Redesigning a helical minibinder against a Legionella DUF4286 domain-containing protein

The target is a DUF4286 domain-containing protein from Legionella, and the sequence used may be one domain of it.

Target sequence: MIKYEISVEIHPDIFDKYMVWLNTHVGKLLDIEGFLKAEVLTCIETEAVTWKKIKVDYYVKNYLAYQSYLENQAAAMRSEVPDDFKGLYSVERKIYEISEVINH

Starting binder sequence: MSEKERREALTKELREKIEGHAGLMDEEEKKDAEIILGNLKKAKDNDEFDHILKSFYTQFEDAKPELKEKIYKAVDEIRARL

In silico complex, binder last:
Amino acid sequence: MIKYEISVEIHPDIFDKYMVWLNTHVGKLLDIEGFLKAEVLTCIETEAVTWKKIKVDYYVKNYLAYQSYLENQAAAMRSEVPDDFKGLYSVERKIYEISEVINH
Amino acid sequence: MSEKERREALTKELREKIEGHAGLMDEEEKKDAEIILGNLKKAKDNDEFDHILKSFYTQFEDAKPELKEKIYKAVDEIRARL
């Protein structure tokens, strides 16, 4: 299982609009084959002087499903960002293999 | 030189570098670059300026490799001097 993590920094002026758009956007990614669930994370401890920080974590069935997404859908999905958000947010993307799941 | 004057000088330099690569850009990429450069002019401090600079990486992450490399290098150089 793959965890695909997007870390987003968002200008305060667009944060509320961005979050509304994001909920719809995440739903579209979850319709892609191999995308199992998503978590939208906001920091409990907030910084007073900088852009808002969130994470979106997608759980993807396997590396082949992730590769298929990159090759076939990623550019189109990323281009869905409204023009009025451009220049007012930035993303960093990381991919992890889930090597261990530890339950109590 | 004041921080504002320095940001203005760095913005002008970045604009010249970006415009030098316009032949590699499609119309949407040109529009995106202009939007971000416009936002740089409005930055209130160096922290906001740097955040807006990082948006270039995001808006050009799916660009053709040659354009992406040139944009990232130009932005890296400006950020290193901020």
């Amino acid at each position: 299982m793959i965890k695909y993590e997007i870390s987003v920094e968002i200008h305060p002026d667009i944060f509320d609009k961005y979050m509304v758009w994001l909920n719809t956007h995440v739903g579209k990614l979850l319709d892609i084959e191999g995308f199992l669930k998503a978590e939208v994370l906001t920091c409990i401890e907030t910084e007073a002087v900088t852009w808002k920080k969130i994470k979106v974590d997608y759980y993807v069935k396997n590396y082949l499903a992730y590769q298929s997404y990159l090759e076939n859908q990623a550019a189109a999905m990323r281009s869905e960002v409204p023009d009025d958000f451009k220049g007012l947010y930035s993303v960093e993307r990381k991919i992890y293999e889930i090597s261990e799941v530890i339950n109590h | 030189m004041s921080e504002k004057e320095r940001r203005e000088a760095l913005t002008k330099e970045l604009r010249e570098k970006i415009e030098g690569h316009a032949g590699l850009m499609d119309e949407e990429e040109k529009k995106d670059a202009e939007i971000i450069l416009g936002n740089l002019k409005k930055a209130k401090d160096n922290d906001e300026f740097d955040h807006i600079l990082k948006s270039f990486y995001t808006q050009f992450e799916d660009a053709k490799p040659e354009l992406k490399e040139k944009i990232y290098k130009a932005v890296d150089e400006i950020r290193a001097r901020l």

All structures here are computed models, and each effect on binding is judged in silico from a model's own scoring of the interface, not measured at the bench.

Trial 1 makes two replacements in helix 3 of the starting binder, D to S at position 47 and T to S at position 58. In simulations of the complex with the target, the double variant is predicted to bind far less favorably than the incumbent, the best design so far, which therefore stands. In the incumbent, T58 packs against the target's Y89, S90 and V91, and its side chain hydrogen-bonds to the backbone of V91. S58 keeps a hydroxyl but only grazes S90 and V91. D47 has a marginal contact with the target's T50, and S47 has none that lasts. Nearby, the binder's Q59 loses its hydrogen bond to Y89 and E61 no longer packs on R78. The missing methyl group at position 58 probably costs packing, but the two replacements are not separated here.

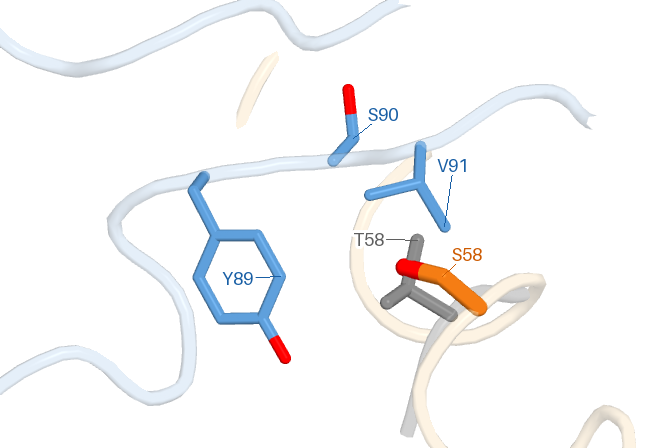
T to S at position 58, beside target residues Y89, S90 and V91, with the old side chain in gray, the new one in orange and the target's residues in blue. Dashes in these pictures mark polar contacts in a single prediction; some don't hold up in repeat predictions, and the text doesn't count them.

Trial 2 returns to position 58 alone, with T to L. T58L / the target: predicted strongly unfavorable. The incumbent is unchanged. L58 still packs on the target's Y89 and V91, but it drops S90 and the hydrogen bond to the V91 backbone, and the binder's Q59 again loses its bond to Y89. Leucine is larger and more greasy than threonine but has no hydroxyl, so the likely reason is that added bulk does not repay a lost polar contact. With only one residue changed, this result belongs to position 58.

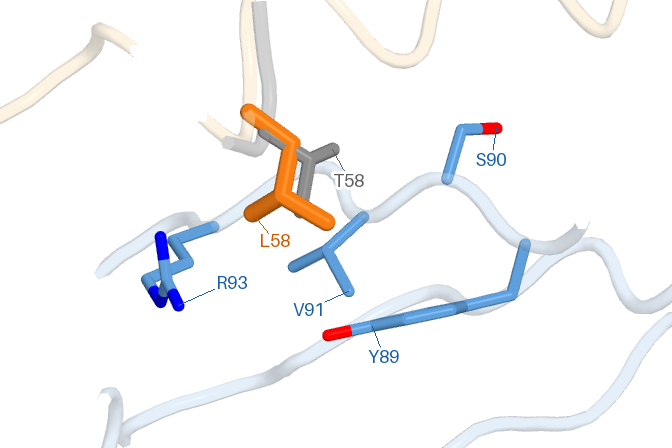
T to L at position 58, with target residues Y89, S90, V91 and R93.

Trial 3 moves to the loop after helix 3, with D to E at position 62. If this replacement is made, the binder is expected to bind the target worse, a plain loss, and D62 stays. Both acids form a salt bridge with the target's R78, and E62 even adds packing on A75 and R78. The neighboring E61 gains packing on the target's R93, while D32 is no longer close to the like-charged D83. On paper the contacts look no poorer, so they do not explain the result. The glutamate is one carbon longer with the same charge, and the shorter acid may simply suit this spot better.

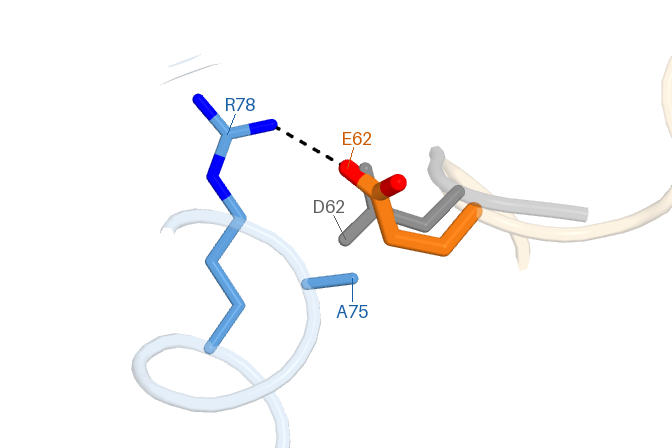
D to E at position 62, with target residues A75 and R78.

Trial 4 pairs I to S at position 35 in helix 2 with K to R at position 54 in helix 3. Together, I35S and K54R appear to impair binding to the target severely, by prediction, and neither is kept. I35 packs on the target's K86, which S35 hardly reaches. At position 54 the salt bridge with the target's E9 survives the change, as expected when one positive side chain replaces another. The shrinkage at position 35 is the more visible loss, since serine offers little surface to the long side chain of K86, but the pair leaves the blame unproven.

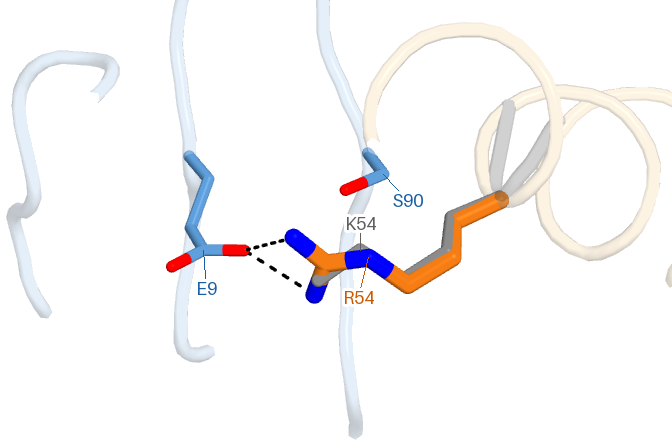
K to R at position 54, with target residues E9 and S90.

Trial 5 changes two more helix 3 positions, E to Q at 48 and Q to Y at 59. Our calculations indicate that this pair strongly disfavors complex formation with the target, so the incumbent holds. Before the change, E48 hydrogen-bonds to the target's H11, while Q59 packs on K86 and hydrogen-bonds to Y89. Afterward, the model cannot place either new side chain with confidence, so there are no reliable new contacts to compare. Glutamine removes the negative charge at 48 and tyrosine brings a bulky ring to 59. Either could be at fault.

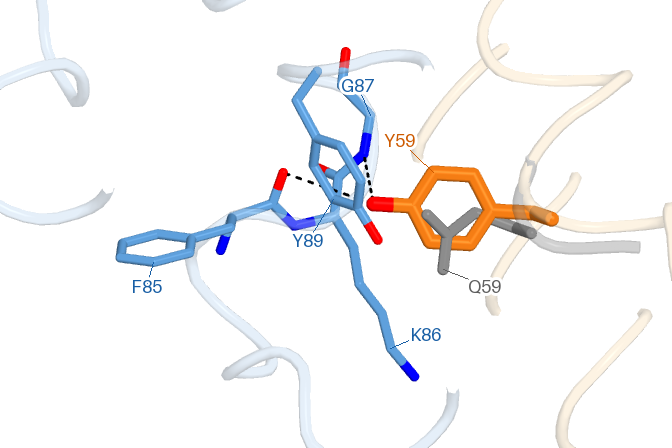
Q to Y at position 59, with target residues F85, K86, G87 and Y89.

Trial 6 replaces I with T at position 52, also in helix 3. In simulations of the complex with the target, the I52T variant is predicted to bind more favorably than the incumbent. It becomes the new incumbent, and T52 is carried forward. I52 packs on the target's W51, whereas T52 makes only slight contact with W51 and G87. E48 loses its hydrogen bond to H11, and D32 is no longer close to the like-charged D83. The listed contacts are thinner than before, so they do not account for the predicted gain.

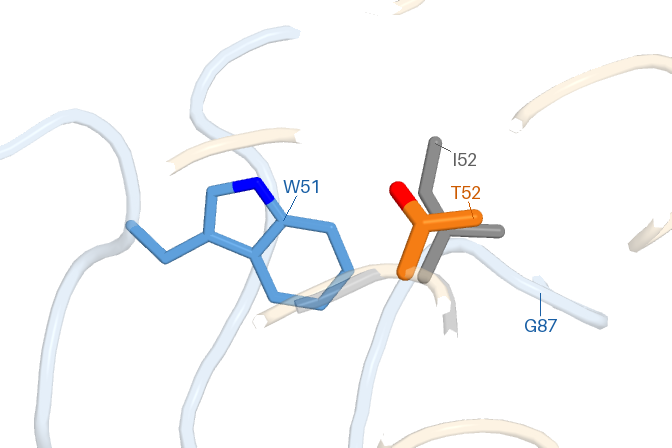
I to T at position 52, with target residues W51 and G87.

Trial 7 tests E to D at position 48 on the T52 design. E48D / the target: no predicted effect of note. The incumbent keeps E48. In this background E48 has only glancing contact with the target's H11 and W51, while D48 forms a hydrogen bond to W51. Both side chains carry a negative charge, which may be why the exchange is tolerated. The extra hydrogen bond brings no visible benefit by itself.

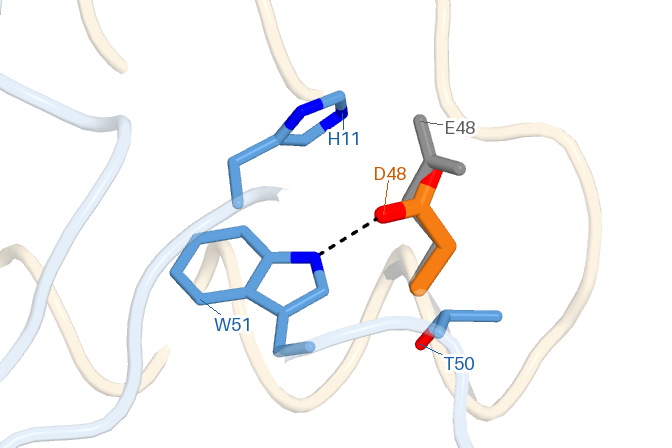
E to D at position 48, with target residues H11, T50 and W51.

Trial 8 combines E to D at position 48 with Q to I at position 59. If both replacements are made, the binder is expected to bind the target about equally well, so neither is adopted. D48 again hydrogen-bonds to the target's W51. At position 59, the glutamine's hydrogen bond to Y89 gives way to isoleucine packing on both K86 and Y89. D32 also comes close to the like-charged D83. A plausible reading is that greasy contact with the ring of Y89 makes up for the lost polar one.

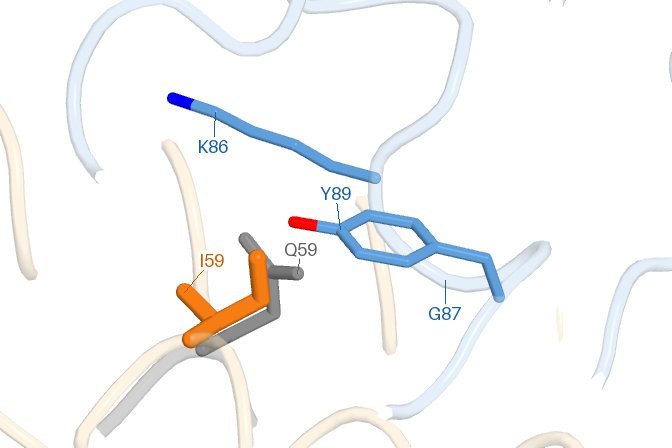
Q to I at position 59, with target residues K86, G87 and Y89.

Trial 9 takes N to Q at position 39 in helix 2 together with Y to N at position 72 in helix 4. The pair appears to improve binding to the target, by prediction, and both replacements enter the new incumbent. N39 only skims the target's K86, G87 and L88, while the longer Q39 packs on G87 and L88. Position 72 has no lasting contact with the target before or after. Elsewhere, I35 gains packing on D83, while K31 sits near the like-charged K86 and D32 near D83. The extra reach of glutamine is a reasonable explanation, but no variant tests it apart from the change at 72.

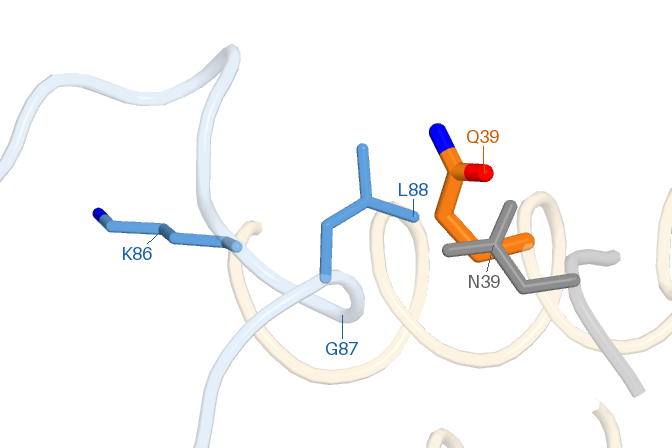
N to Q at position 39, with target residues K86, G87 and L88.

Trial 10 makes two replacements in helix 2, D to W at position 32 and Q to S at position 39. Our calculations indicate that they strongly disfavor complex formation with the target, and the incumbent remains. D32 forms a salt bridge with the target's K86 and packs on it, despite lying near the like-charged D83. W32 packs on both D83 and K86 but has no charge to pair with the lysine. S39 loses the packing on G87 and L88, and the binder's E28 loses its own salt bridge with K86. The lost charge pairing is a likely contributor, though the shortened side chain at 39 may matter too.

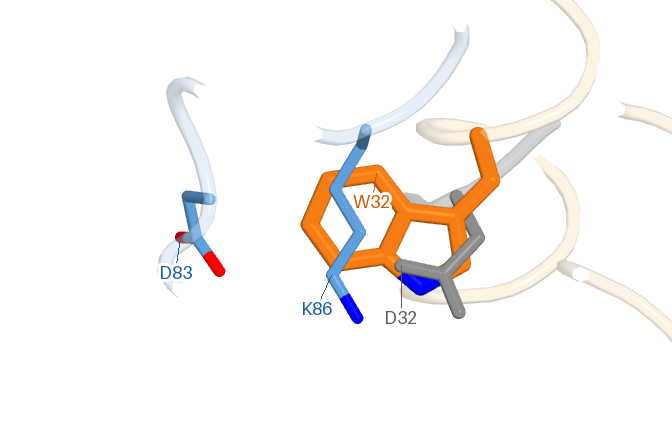
D to W at position 32, with target residues D83 and K86.

Trial 11 replaces Q with N at position 59. In simulations of the complex with the target, the Q59N variant is predicted to bind about as favorably as the incumbent, which keeps Q59. The shorter N59 gives up the hydrogen bond to the target's Y89 and most of the contact with K86, and S55 loses a hydrogen bond to the Y89 backbone. Since so much contact disappears at so little predicted cost, the glutamine's polar bond is probably not essential.

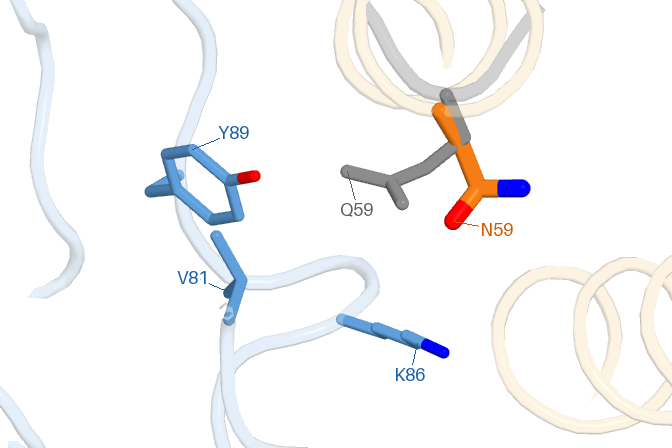
Q to N at position 59, with target residues V81, K86 and Y89.

Trial 12 replaces K with R at position 31 in helix 2. K31R / the target: predicted to be about neutral. K31 stays in the incumbent. Either residue forms a salt bridge with the target's D83 while sitting close to the like-charged K86. E28 loses its salt bridge with K86 and its closeness to D83. The preserved positive charge at 31 likely explains the near-even outcome.

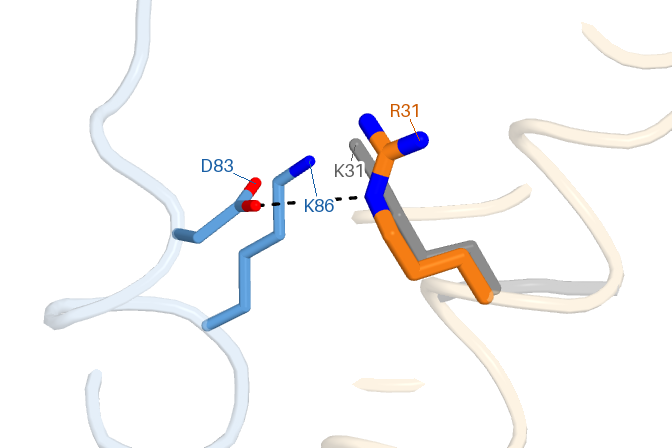
K to R at position 31, with target residues D83 and K86.

Trial 13 pairs E to I at position 48 with H to Y at position 51, both in helix 3. If these are made, the binder is expected to bind the target much worse, and neither is kept. E48 here packs on the target's H11 and hydrogen-bonds to it, but I48 has no steady contact. Y51 packs on E9, T50 and W51, more than H51, which packs on W51. T52 also loses its hydrogen bond to the G87 backbone. The larger ring does not rescue the pair, and the loss of the acid at 48 is a plausible cause, though not an isolated one.

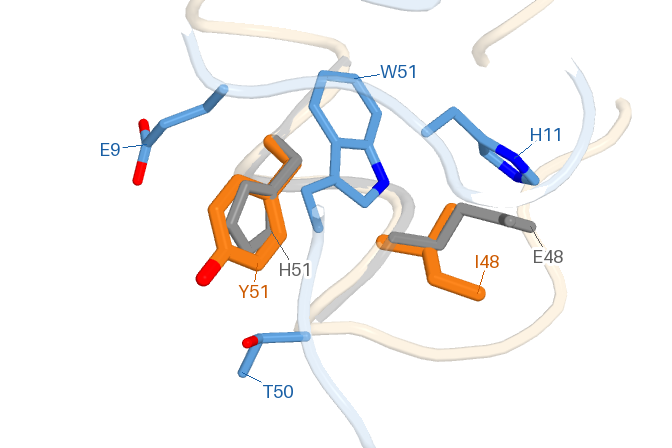
E to I at position 48 and H to Y at position 51, with target residues E9, H11, T50 and W51.

Trial 14 puts I back in place of T at position 52. T52I appears to have little effect on binding to the target, by prediction, and the incumbent retains T52. The threonine packs on the target's G87 and hydrogen-bonds to its backbone, while I52 packs on W51 and G87 without that bond. Q39 loses packing on G87, and S55 loses its hydrogen bond to the Y89 backbone. Here greasy packing seems to offset polar contact, so the predicted advantage of threonine seen earlier may depend on the surrounding design.

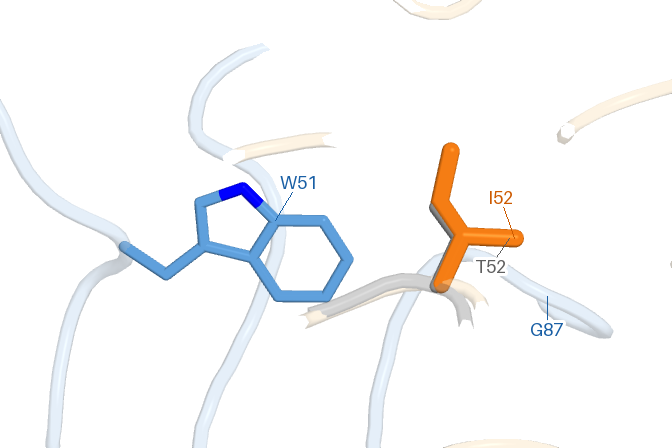
T to I at position 52, with target residues W51 and G87.

Trial 15 joins I to K at position 35 with T to W at position 58. Our calculations indicate that the pair strongly disfavors complex formation with the target, and the incumbent stands. I35 packs on the target's D83 and K86, and K35 keeps only D83. W58 packs on Y89, V91 and R93 but loses S90 and the hydrogen bond to the V91 backbone. S55 and Q59 each lose a hydrogen bond to Y89. A lysine near the like-charged K86 and a bulky ring in place of the small threonine both look unsuitable, but their shares cannot be divided.

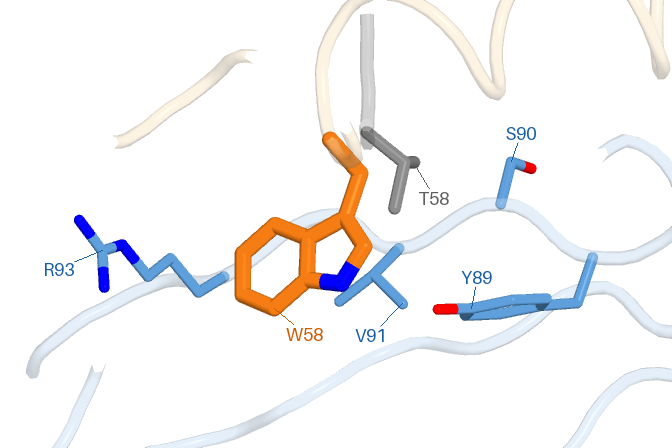
T to W at position 58, with target residues Y89, S90, V91 and R93.

Trial 16 applies E to D at position 48 and Q to I at position 59 to the incumbent that carries T52, Q39 and N72. In simulations of the complex with the target, this variant is predicted to bind more favorably than the incumbent, and both replacements are carried forward. D48 exchanges E48's contacts with the target's H11 for a hydrogen bond to W51. I59 exchanges the hydrogen bond to Y89 for packing on Y89 and K86, and the binder's I36 now packs on K86 as well. More greasy contact around K86 may help, but the same pair was about neutral before Q39 and N72 were present, so the predicted benefit seems to depend on context.

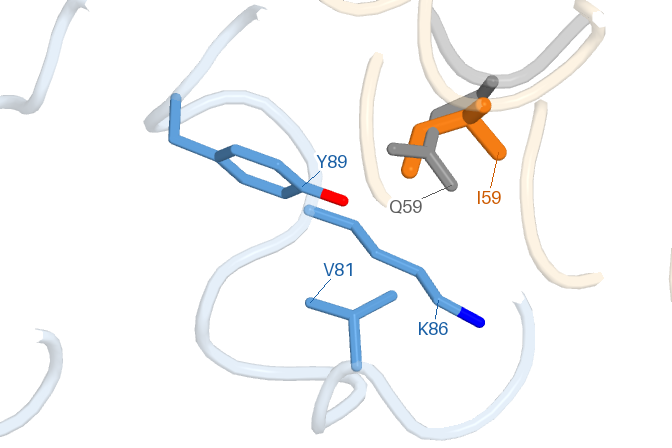
Q to I at position 59, with target residues V81, K86 and Y89.

The overall best design is the one from trial 16. It differs from the start by N39Q, E48D, I52T, Q59I and Y72N, and is predicted to bind far better than the starting binder.

Final binder sequence: MSEKERREALTKELREKIEGHAGLMDEEEKKDAEIILGQLKKAKDNDDFDHTLKSFYTIFEDAKPELKEKINKAVDEIRARL

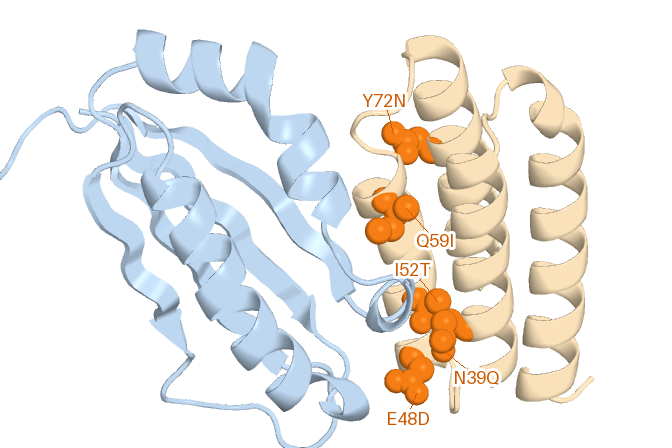
The whole final complex, with the target in pale blue, the binder in pale orange and the side chains that differ from the start as orange spheres.

For this target, the predictions favor a binder whose helices 2 and 3 and following loop match a surface of mixed charge. Position 58 is the clearest case. It wants threonine, small enough to pack on the target's Y89, S90 and V91 and able to hydrogen-bond to the V91 backbone. Leucine alone is strongly disfavored, and serine and tryptophan appear only in pairs that fare badly. At 62, aspartate is preferred to glutamate for meeting R78, and E61 beside it, never varied, also pairs with R78 and R93.

In helix 2, a positive side chain at 31 suits D83, with lysine and arginine about equal. An acid at 32 pairs with K86, and a greasy residue at 35 packs on it. Tryptophan at 32, and serine or lysine at 35, are best avoided, though each was tested only alongside another change. Glutamine at 39 reaches G87 and L88 and belongs to a favorable pair, while serine there belongs to a poor one.

In helix 3, an acid at 48 is the safer choice near H11 and W51, since glutamine and isoleucine both occur in losing pairs. Position 59 is forgiving: glutamine, asparagine and isoleucine are all tolerated, with isoleucine in the best design, but tyrosine sits in a poor pair. Position 52 accepts threonine or isoleucine, with threonine favored in one background. K54 pairs with E9. Arginine keeps that salt bridge, but its only trial is confounded by the change at 35, so lysine is the cautious choice. The broader caution is that extra bulk or a longer list of contacts does not reliably bring a better prediction here.